The target is NrdH-redoxin from Micromonospora: MITKLFTFGYGQTCPFTGRKLDDHYATITAATEAECTALMVNLFGAGWAFPYDTPEAAGVDRFGLTEHLRLTVGPAADASREAP

The starting antibody Fv, numbered sequentially along each chain, its residues always marked VH or VL: VH: QVQLQESGPGLVKPSETLSLTCTVSGGASITEDDILGWIRQPPGKGLEWIGSINPDEYTLYNPSLKSRVTISVDTSKNQFSLKMNSMTAADTAVYYCARMSDPDLWVSANDENDDDDYWGQGTLVTVSS VL: QSALTQPPSVSGAPGQRVAISCTGSSANISLIYLVHWYQQLPRTAPKLLIYGTNNRPSGVPDRFSGSQSGTSASLVITGLQPEDEADYFCQSIFSLLGKQVFGTGTKVTVL

Predicted starting complex, target first:
Amino acid sequence: MITKLFTFGYGQTCPFTGRKLDDHYATITAATEAECTALMVNLFGAGWAFPYDTPEAAGVDRFGLTEHLRLTVGPAADASREAP
Amino acid sequence: QVQLQESGPGLVKPSETLSLTCTVSGGASITEDDILGWIRQPPGKGLEWIGSINPDEYTLYNPSLKSRVTISVDTSKNQFSLKMNSMTAADTAVYYCARMSDPDLWVSANDENDDDDYWGQGTLVTVSS
Amino acid sequence: QSALTQPPSVSGAPGQRVAISCTGSSANISLIYLVHWYQQLPRTAPKLLIYGTNNRPSGVPDRFSGSQSGTSASLVITGLQPEDEADYFCQSIFSLLGKQVFGTGTKVTVL
Repeated sequence: MITKLFTFGYGQTCPFTGRKLDDHYATITAATEAECTALMVNLFGAGWAFPYDTPEAAGVDRFGLTEHLRLTVGPAADASREAP
Repeated sequence: QVQLQESGPGLVKPSETLSLTCTVSGGASITEDDILGWIRQPPGKGLEWIGSINPDEYTLYNPSLKSRVTISVDTSKNQFSLKMNSMTAADTAVYYCARMSDPDLWVSANDENDDDDYWGQGTLVTVSS
Repeated sequence: QSALTQPPSVSGAPGQRVAISCTGSSANISLIYLVHWYQQLPRTAPKLLIYGTNNRPSGVPDRFSGSQSGTSASLVITGLQPEDEADYFCQSIFSLLGKQVFGTGTKVTVL
């Protein structure tokens, strides 16, 4: 599993909640980096700024960023192990 | 203790406009972190989201209702409102107002007040000639 | 019109486990990535039971849990109690064009 952080930058509004996303970021965990980015694009389109590998690289503490979304998308294999 | 109360007419004639007001009391005033919503439930049926607003007047509407719905907020009165034009019998439902005090609900698990949402008791609106 | 399907009813004896599915269409799998669950007791407003798929608000017993996998989200009640008899609704936060979607609702009956 790979975790990526995505900053929203300035002038972005959450299309789902109406929250202004200045100084916010999303944390996405998925099987690959490409899947994290694809999920971010699927949810927010072009309405975000930059990806990062760590909170330190994103400047979470340095700039006082607030986490708007924390999402983990797991593999479907866990669902296939349920009893009939 | 936070309370929400719907007020408005319980009977509306076909083609007329529904106007409901939700008053928030018993707790913290409405802030820019609040999401204020309207939901309806036809008798014996499921829930349908109508729309939401925050105090910066950002609105989101159910696309199937958007052409006839307006939601507004007056933070000085701790109130928000629903107007729905062109009412028909299909609009007969219990109408609920709701408040979520932290739009980051899906990430915040550590503050009990930030995790709660609040609903009014609901008001039945009947559309009949 | 609901894009999220739930079974109309489930039942169990006190102490048993019941599960409620919330299934999106294959064309819009993102609807189930993040869901809330509401409990609606008879003649009352819905109450938030689970948020963000698997988080319990303060005051909700740990016999309620949520998960997401594959094409569906689930609410599980273990140690079923008579007071758990209610209607349960899932709600998707993620939808195209900013709309929110409620599931079709499930009545839980305690035998």

All structures and effects on binding here are computed, reflecting a prediction model's judgment of the interface rather than any measurement.

What happens with VH Tyr58 to Gly, VL Ile93 to Tyr, VL Phe94 to Tyr and VL Ser95 to Ile? VH Tyr58 rests on the target's Thr13 and Gly18, and VL Phe94 on Phe16, Leu43 and Leu69, while the other two graze Phe16. Predicted affinity is lower. The model cannot place this variant confidently, so the cause is unclear.

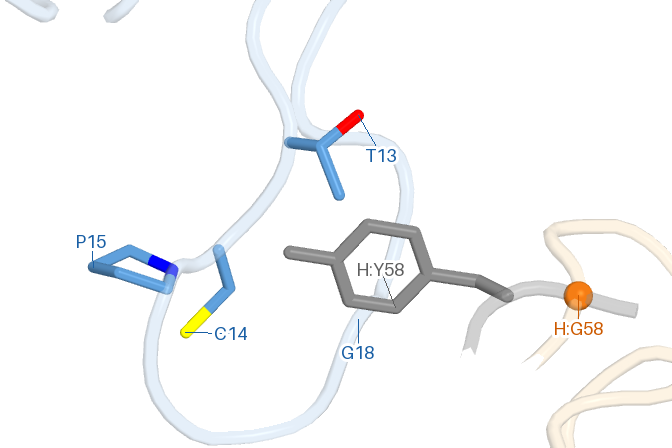
VH Tyr58 to Gly near Thr13 and Gly18, with the old side chain gray, the new one orange and target residues blue. Here and below, any dashes link polar atoms that lie close in one sampled model; some don't hold up in repeat predictions, and the text doesn't count them.

What about VH Pro103 to Arg, VH Ala109 to Asp and VL Phe94 to Asp? The proline lies against Arg19, the alanine has no steady partner, and the phenylalanine covers Phe16, Leu43 and Leu69. The modelled interface improves, making this the best design so far. VH Arg103 makes no steady contact, VH Asp109 grazes Arg70, and VL Asp94 only brushes Phe16. The binder shifts: VH Val107 leaves Leu69, while VL Ile93 and VL Ser95 settle onto Phe16. Removing the bulky ring may allow this reseating, though no edit is isolated.

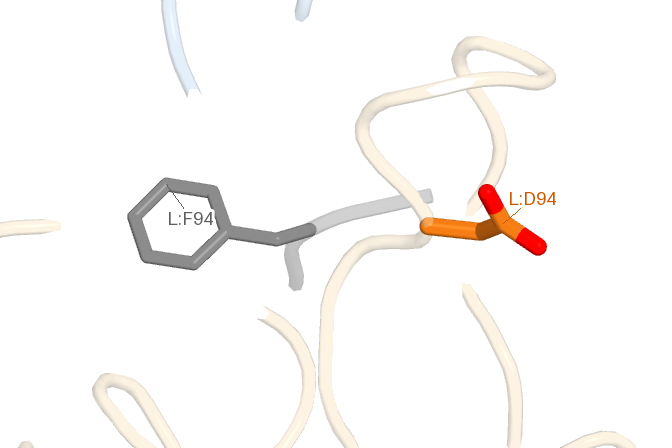
VL Phe94 to Asp, with the old binder laid onto the new pose.

How do VH Tyr58 to Phe and VH Val107 to Phe fare? The tyrosine now touches Thr13, Pro15, Thr17 and Gly18 and hydrogen-bonds to Pro15's backbone; the valine skims His68 and Arg70. Predicted affinity is essentially unchanged, and neither edit is kept. VH Phe58 still covers Pro15, Thr17 and Gly18, suggesting the ring matters more than its hydroxyl. VH Phe107 only grazes Leu69 and Arg70.

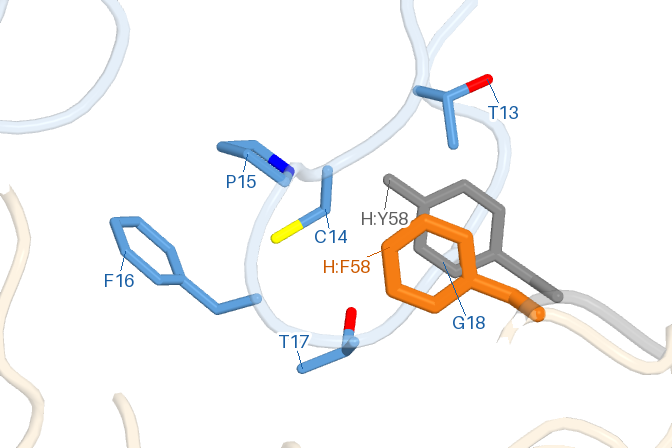
VH Tyr58 to Phe beside target residues Thr13 through Gly18.

What follows from VH Leu60 to Glu, VH Asp102 to Asn, VH Ser108 to His and VL Ser95 to Leu? In order, the originals touch Phe16, form a salt bridge with Arg19, hydrogen-bond to Arg70's backbone and hydrogen-bond to Asn42. By the model, this variant is far less likely to bind. No reliable pose emerges; placing a charge beside hydrophobic Phe16 and neutralizing Arg19's partner are plausible costs.

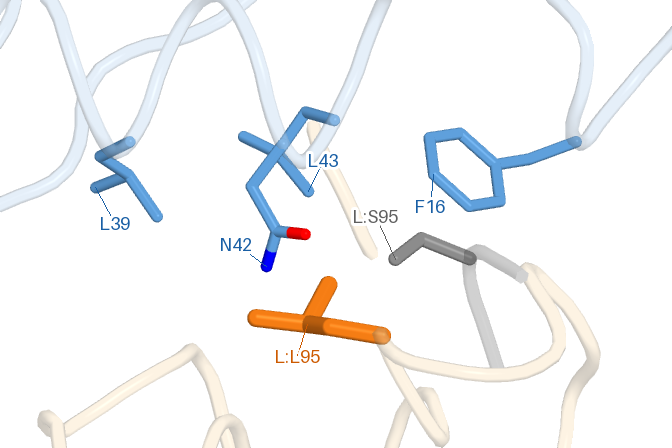
VL Ser95 to Leu near Phe16, Asn42 and Leu43.

What do VH Asp102 to Glu and VL Ser95 to Thr do? The aspartate contacts Thr17 and Arg19; the serine meets Phe16, Asn42 and Leu43. The pair is predicted to destabilize the complex. Glutamate keeps the salt bridge, but threonine loses the Asn42 hydrogen bonds and VH Asn54 loses its bond to Gly18. The longer acid may disturb the fit against that target loop.

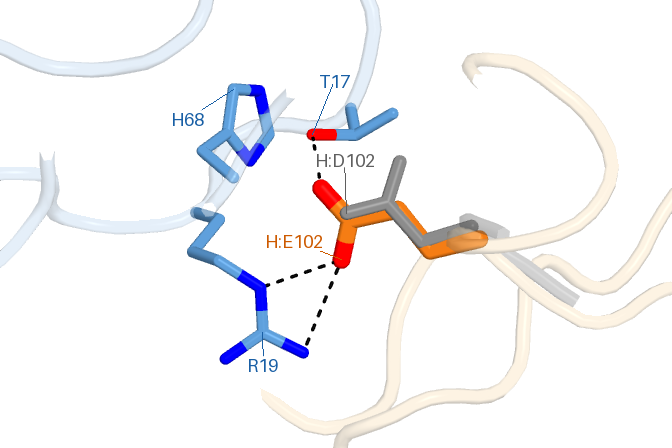
VH Asp102 to Glu with Thr17, Arg19 and His68.

And VH Asp56 to Gly with VL Thr53 to Ile? The aspartate forms a salt bridge with Lys20, while the threonine has no lasting contact. Predicted affinity is much lower. The model finds no dependable arrangement, perhaps because the charge pair is gone and glycine loosens the binder's loop.

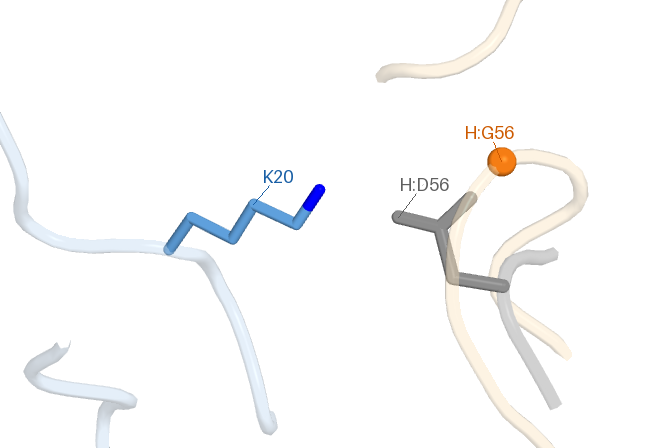
VH Asp56 to Gly beside Lys20.

Where do VH Asn54 to Asp, VH Asp102 to Glu and VH Ser108 to Thr lead? The asparagine hydrogen-bonds to the backbone of Thr17 and Gly18, and the others engage Arg19 and Arg70 respectively. The modelled interface deteriorates sharply, leaving the pose uncertain. Unlike asparagine, aspartate's side chain cannot donate a hydrogen bond, which may contribute.

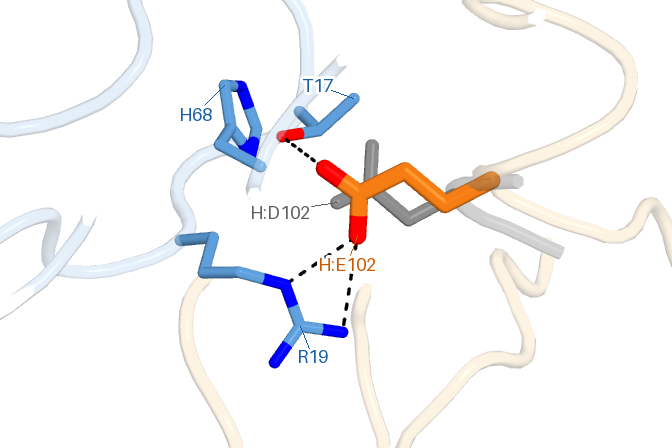
VH Asp102 to Glu near Thr17 and Arg19.

What comes of VH Asn54 to Ile, VH Asp102 to Ser, VL Asn28 to Arg and VL Ser95 to Val? The VH pair holds Thr17 through Arg19, VL Asn28 brushes Asn42, and VL Ser95 hydrogen-bonds to it. Binding is less likely, by the model. In a different pose, VH Ser102 meets Gly18, VL Val95 meets Leu43, and the other two make only glancing contacts. Losing the salt bridge and hydrogen bonds probably hurts.

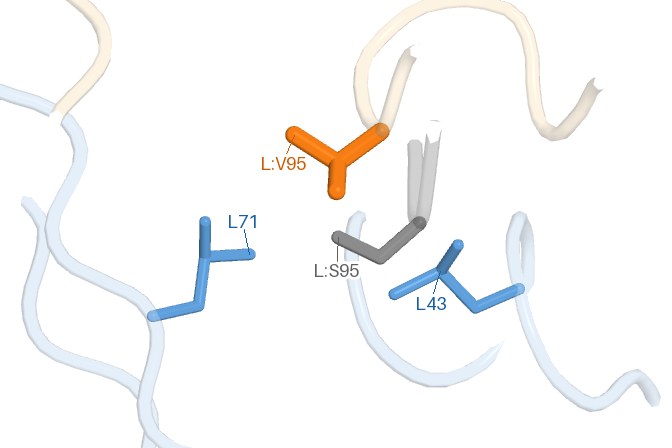
VL Ser95 to Val near Leu43 and Leu71, with the old binder laid onto the new pose.

How about VH Asp33 to Tyr, VH Ile35 to Leu and VH Asn54 to Trp? The aspartate pairs with Arg19, the isoleucine leans on Thr17, and the asparagine bonds to the nearby backbone. These edits are predicted to destabilize the complex severely. No trustworthy pose results; two large rings may crowd a spot suited to small polar groups.

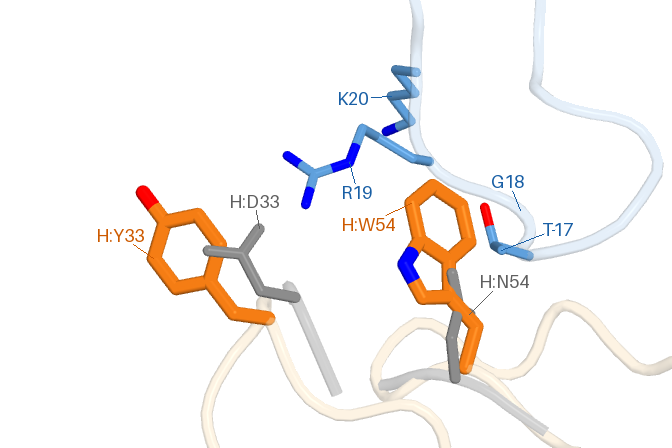
VH Asn54 to Trp and VH Asp33 to Tyr near Thr17 through Lys20, laid onto the earlier design's pose.

What is the effect of VH Tyr58 to Ser and VL Tyr33 to Lys? The first ring covers the loop around Pro15, the second Leu39, Leu71 and Val73. Predicted affinity drops. In a shifted pose, serine hydrogen-bonds to Gly18's backbone and lysine finds no steady partner. Neither seems to replace a ring's broad nonpolar surface.

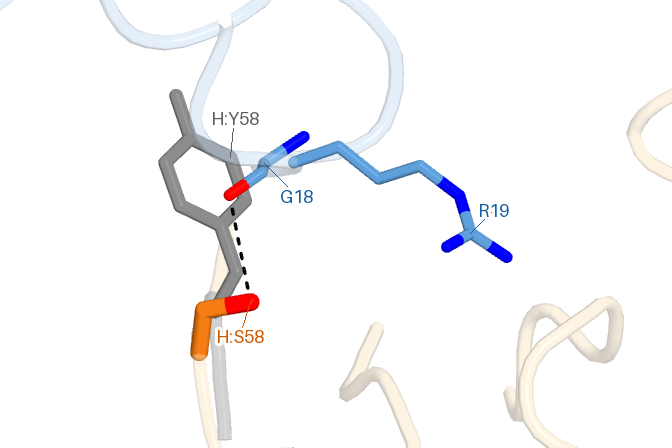
VH Tyr58 to Ser near Gly18 and Arg19, with the old binder laid onto the new pose.

What if the edits are VH Tyr58 to Ile, VH Leu105 to Phe and VH Trp106 to Pro? The tyrosine lies over Pro15, the leucine grazes Thr17, and the tryptophan sits among Cys14, Phe16, Thr17, His68 and Leu69. The modelled interface deteriorates. As the binder shifts, VH Phe105 inherits most of the tryptophan's partners, but proline makes no steady contact and isoleucine scarcely reaches the target. One relocated ring apparently cannot replace two.

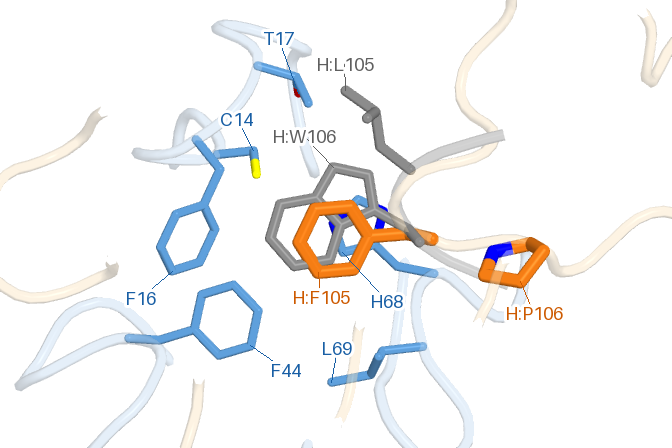
VH Trp106 to Pro and VH Leu105 to Phe near Phe16, His68 and Leu69, with the old binder laid onto the new pose.

How does the model rate VH Asn54 to Ser with VL Asn28 to Leu? The former asparagine bonds to Thr17 and Gly18; the latter just reaches Asn42. Predicted affinity is far lower, with no convincing pose. Serine may be too short to preserve those backbone bonds.

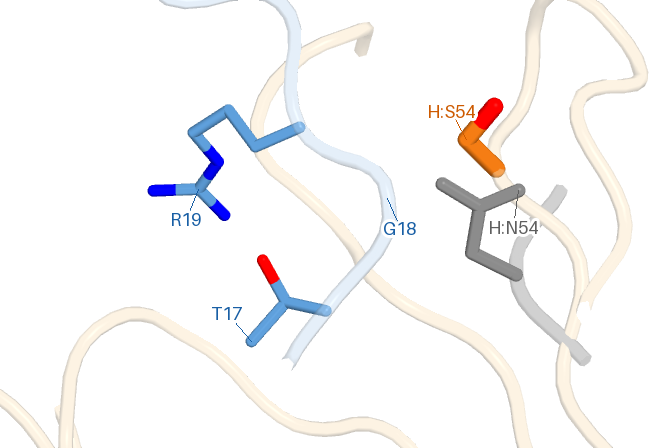
VH Asn54 to Ser beside Thr17, Gly18 and Arg19.

What do VH Asp56 to Tyr and VH Tyr58 to Val bring? The originals pair with Lys20 and cover the Pro15 loop, respectively. The modelled interface deteriorates badly. The pose shifts, the new tyrosine has no stable contact, and valine touches only Gly18. The lost salt bridge and reduced packing likely both matter.

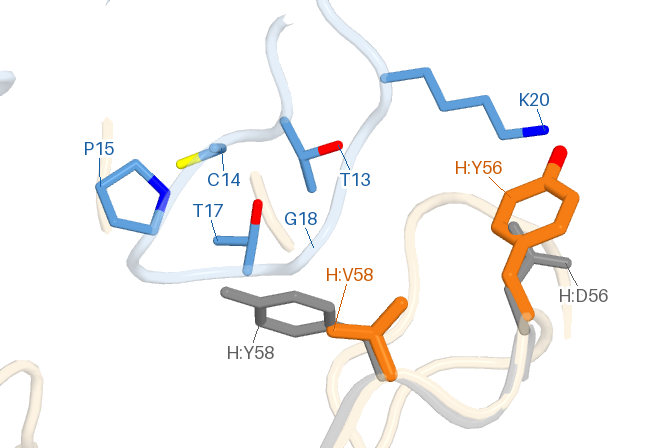
VH Tyr58 to Val and VH Asp56 to Tyr near Pro15, Gly18 and Lys20.

And VH Asp109 to His with VL Ser95 to Trp? The aspartate skims Arg70, while the serine fits against Phe16, Asn42 and Leu43. The model finds this variant less likely to bind. Histidine loses Arg70 and tryptophan keeps only Phe16, its bulk possibly driving the accompanying shift in pose.

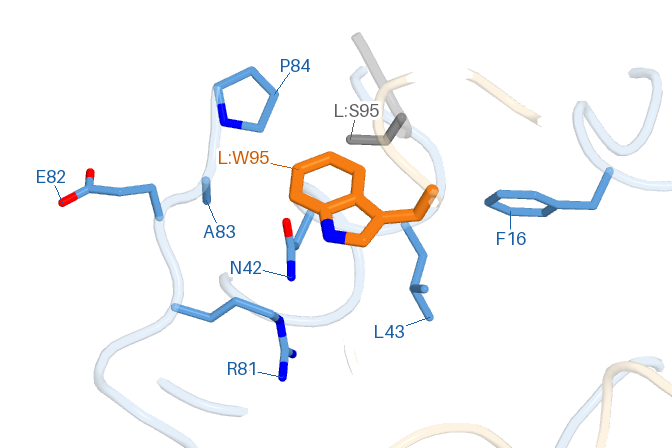
VL Ser95 to Trp near Phe16, Asn42 and Leu43.

What happens with VH Trp106 to Phe and VL Gly98 to Lys? The tryptophan contacts Cys14, Phe16, Thr17, His68 and Leu69; the glycine hardly meets Phe16. Predicted affinity is higher, and this becomes the best design so far. Phenylalanine retains all those partners except Thr17, and lysine lies against Pro15 and Phe16. A smaller ring seems sufficient, while lysine's hydrocarbon stem may add useful packing.

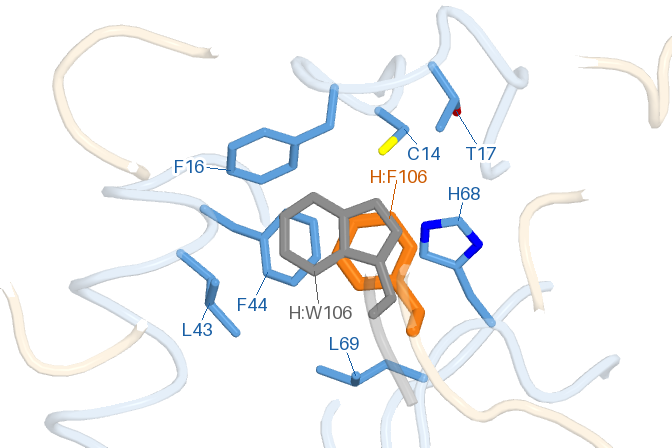
VH Trp106 to Phe among Cys14, Phe16, His68 and Leu69.

How do VH Val107 to Phe, VL Leu34 to Phe, VL Ser95 to Thr and VL Lys99 to Ala fare? The valine brushes Arg70, the leucine touches Leu71, the serine meets Phe16, Asn42 and Leu43, and the lysine has no steady partner. The edits are predicted to stabilize the complex, and all carry forward. VH Phe107 spans Glu67 through Arg70, VL Phe34 reaches Leu43, Leu69 and Leu71, threonine keeps only Phe16, and alanine remains unengaged. Broader packing probably outweighs the lost Asn42 bonds, although VH Phe107 brought no evident gain in its earlier setting.

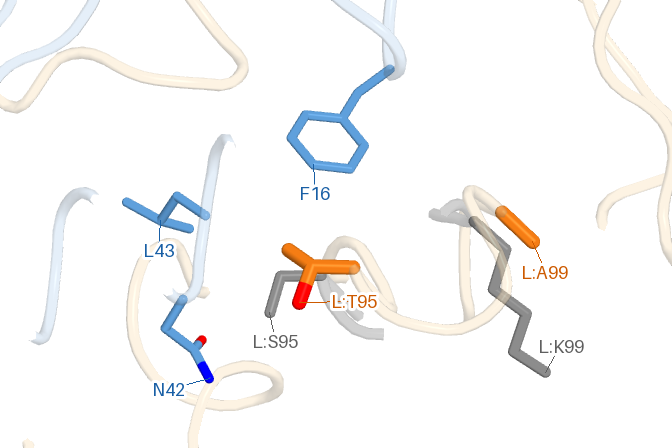
VL Ser95 to Thr and VL Lys99 to Ala, shown with Phe16, Asn42 and Leu43.

What about VH Asn54 to Ala, VL Tyr33 to Phe, VL Phe34 to Trp and VL Ile93 to Lys? The asparagine holds Thr17 and Gly18, the rings cover the leucine-rich patch around Leu71, and the isoleucine touches Phe16. Predicted affinity falls steeply. Without a reliable pose the cause is uncertain, but alanine's side chain cannot make asparagine's hydrogen bonds.

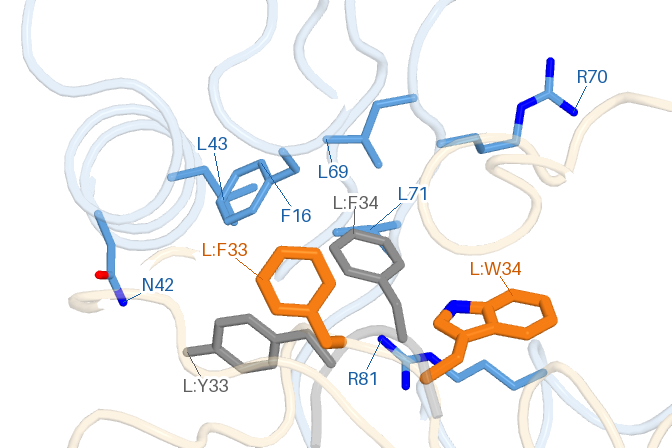
VL Tyr33 to Phe and VL Phe34 to Trp near Leu43, Leu69 and Leu71.

Where do VH Asp33 to Val, VH Ile35 to Leu, VH Leu60 to Tyr and VH Asp102 to Val lead? Both aspartates pair with Arg19, the isoleucine meets Thr17, and the leucine meets Phe16. Binding is much less likely, by the model. The new leucine and VH Val102 touch Thr17 and the tyrosine spans Phe16 through Gly18, but the pose shifts and VH Tyr58 leaves Thr13 and Pro15. The added contacts apparently cannot offset losing both salt bridges.

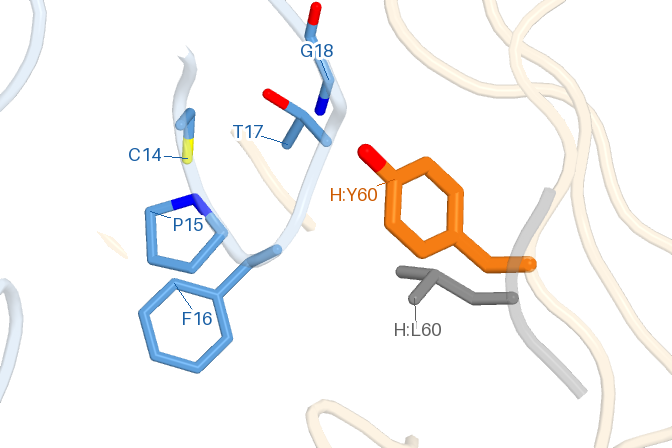
VH Leu60 to Tyr beside Phe16, Thr17 and Gly18.

The best design overall carries VH Arg103, VH Phe106, VH Phe107, VH Asp109, VL Phe34, VL Asp94, VL Thr95, VL Lys98 and VL Ala99: VH: QVQLQESGPGLVKPSETLSLTCTVSGGASITEDDILGWIRQPPGKGLEWIGSINPDEYTLYNPSLKSRVTISVDTSKNQFSLKMNSMTAADTAVYYCARMSDRDLFFSDNDENDDDDYWGQGTLVTVSS VL: QSALTQPPSVSGAPGQRVAISCTGSSANISLIYFVHWYQQLPRTAPKLLIYGTNNRPSGVPDRFSGSQSGTSASLVITGLQPEDEADYFCQSIDTLLKAQVFGTGTKVTVL

Its predicted affinity is far higher than the starting design's, though the modelled interface is only moderately confident.

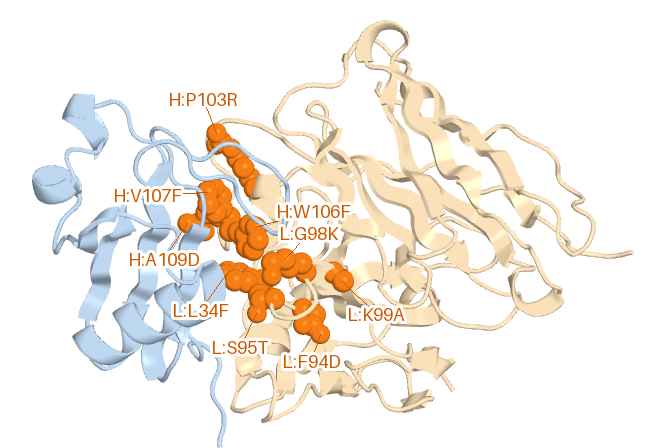
The final complex, with the target pale blue, the binder pale orange and side chains that differ from the start as orange spheres.

Against this target, the predictions favor precise polar partners for the loop from Thr17 to Lys20: VH Asp33 and VH Asp102 for Arg19, VH Asp56 for Lys20, and VH Asn54 for the backbone. They also favor aromatic rings, with VH Tyr58 over Pro15, VH Phe106 and VH Phe107 along His68 and Leu69, and VL Tyr33 and VL Phe34 on the leucine-rich patch. Phe16 suits aliphatic packing from VH Leu60, VL Ile93 and VL Lys98, beside a small residue such as VL Thr95.

Because edits came in groups, these preferences are inferences. Still, the predictions argue against removing those acids, replacing VH Asn54, trading the interface rings for nonaromatic side chains, or putting much bulk at VL position 95.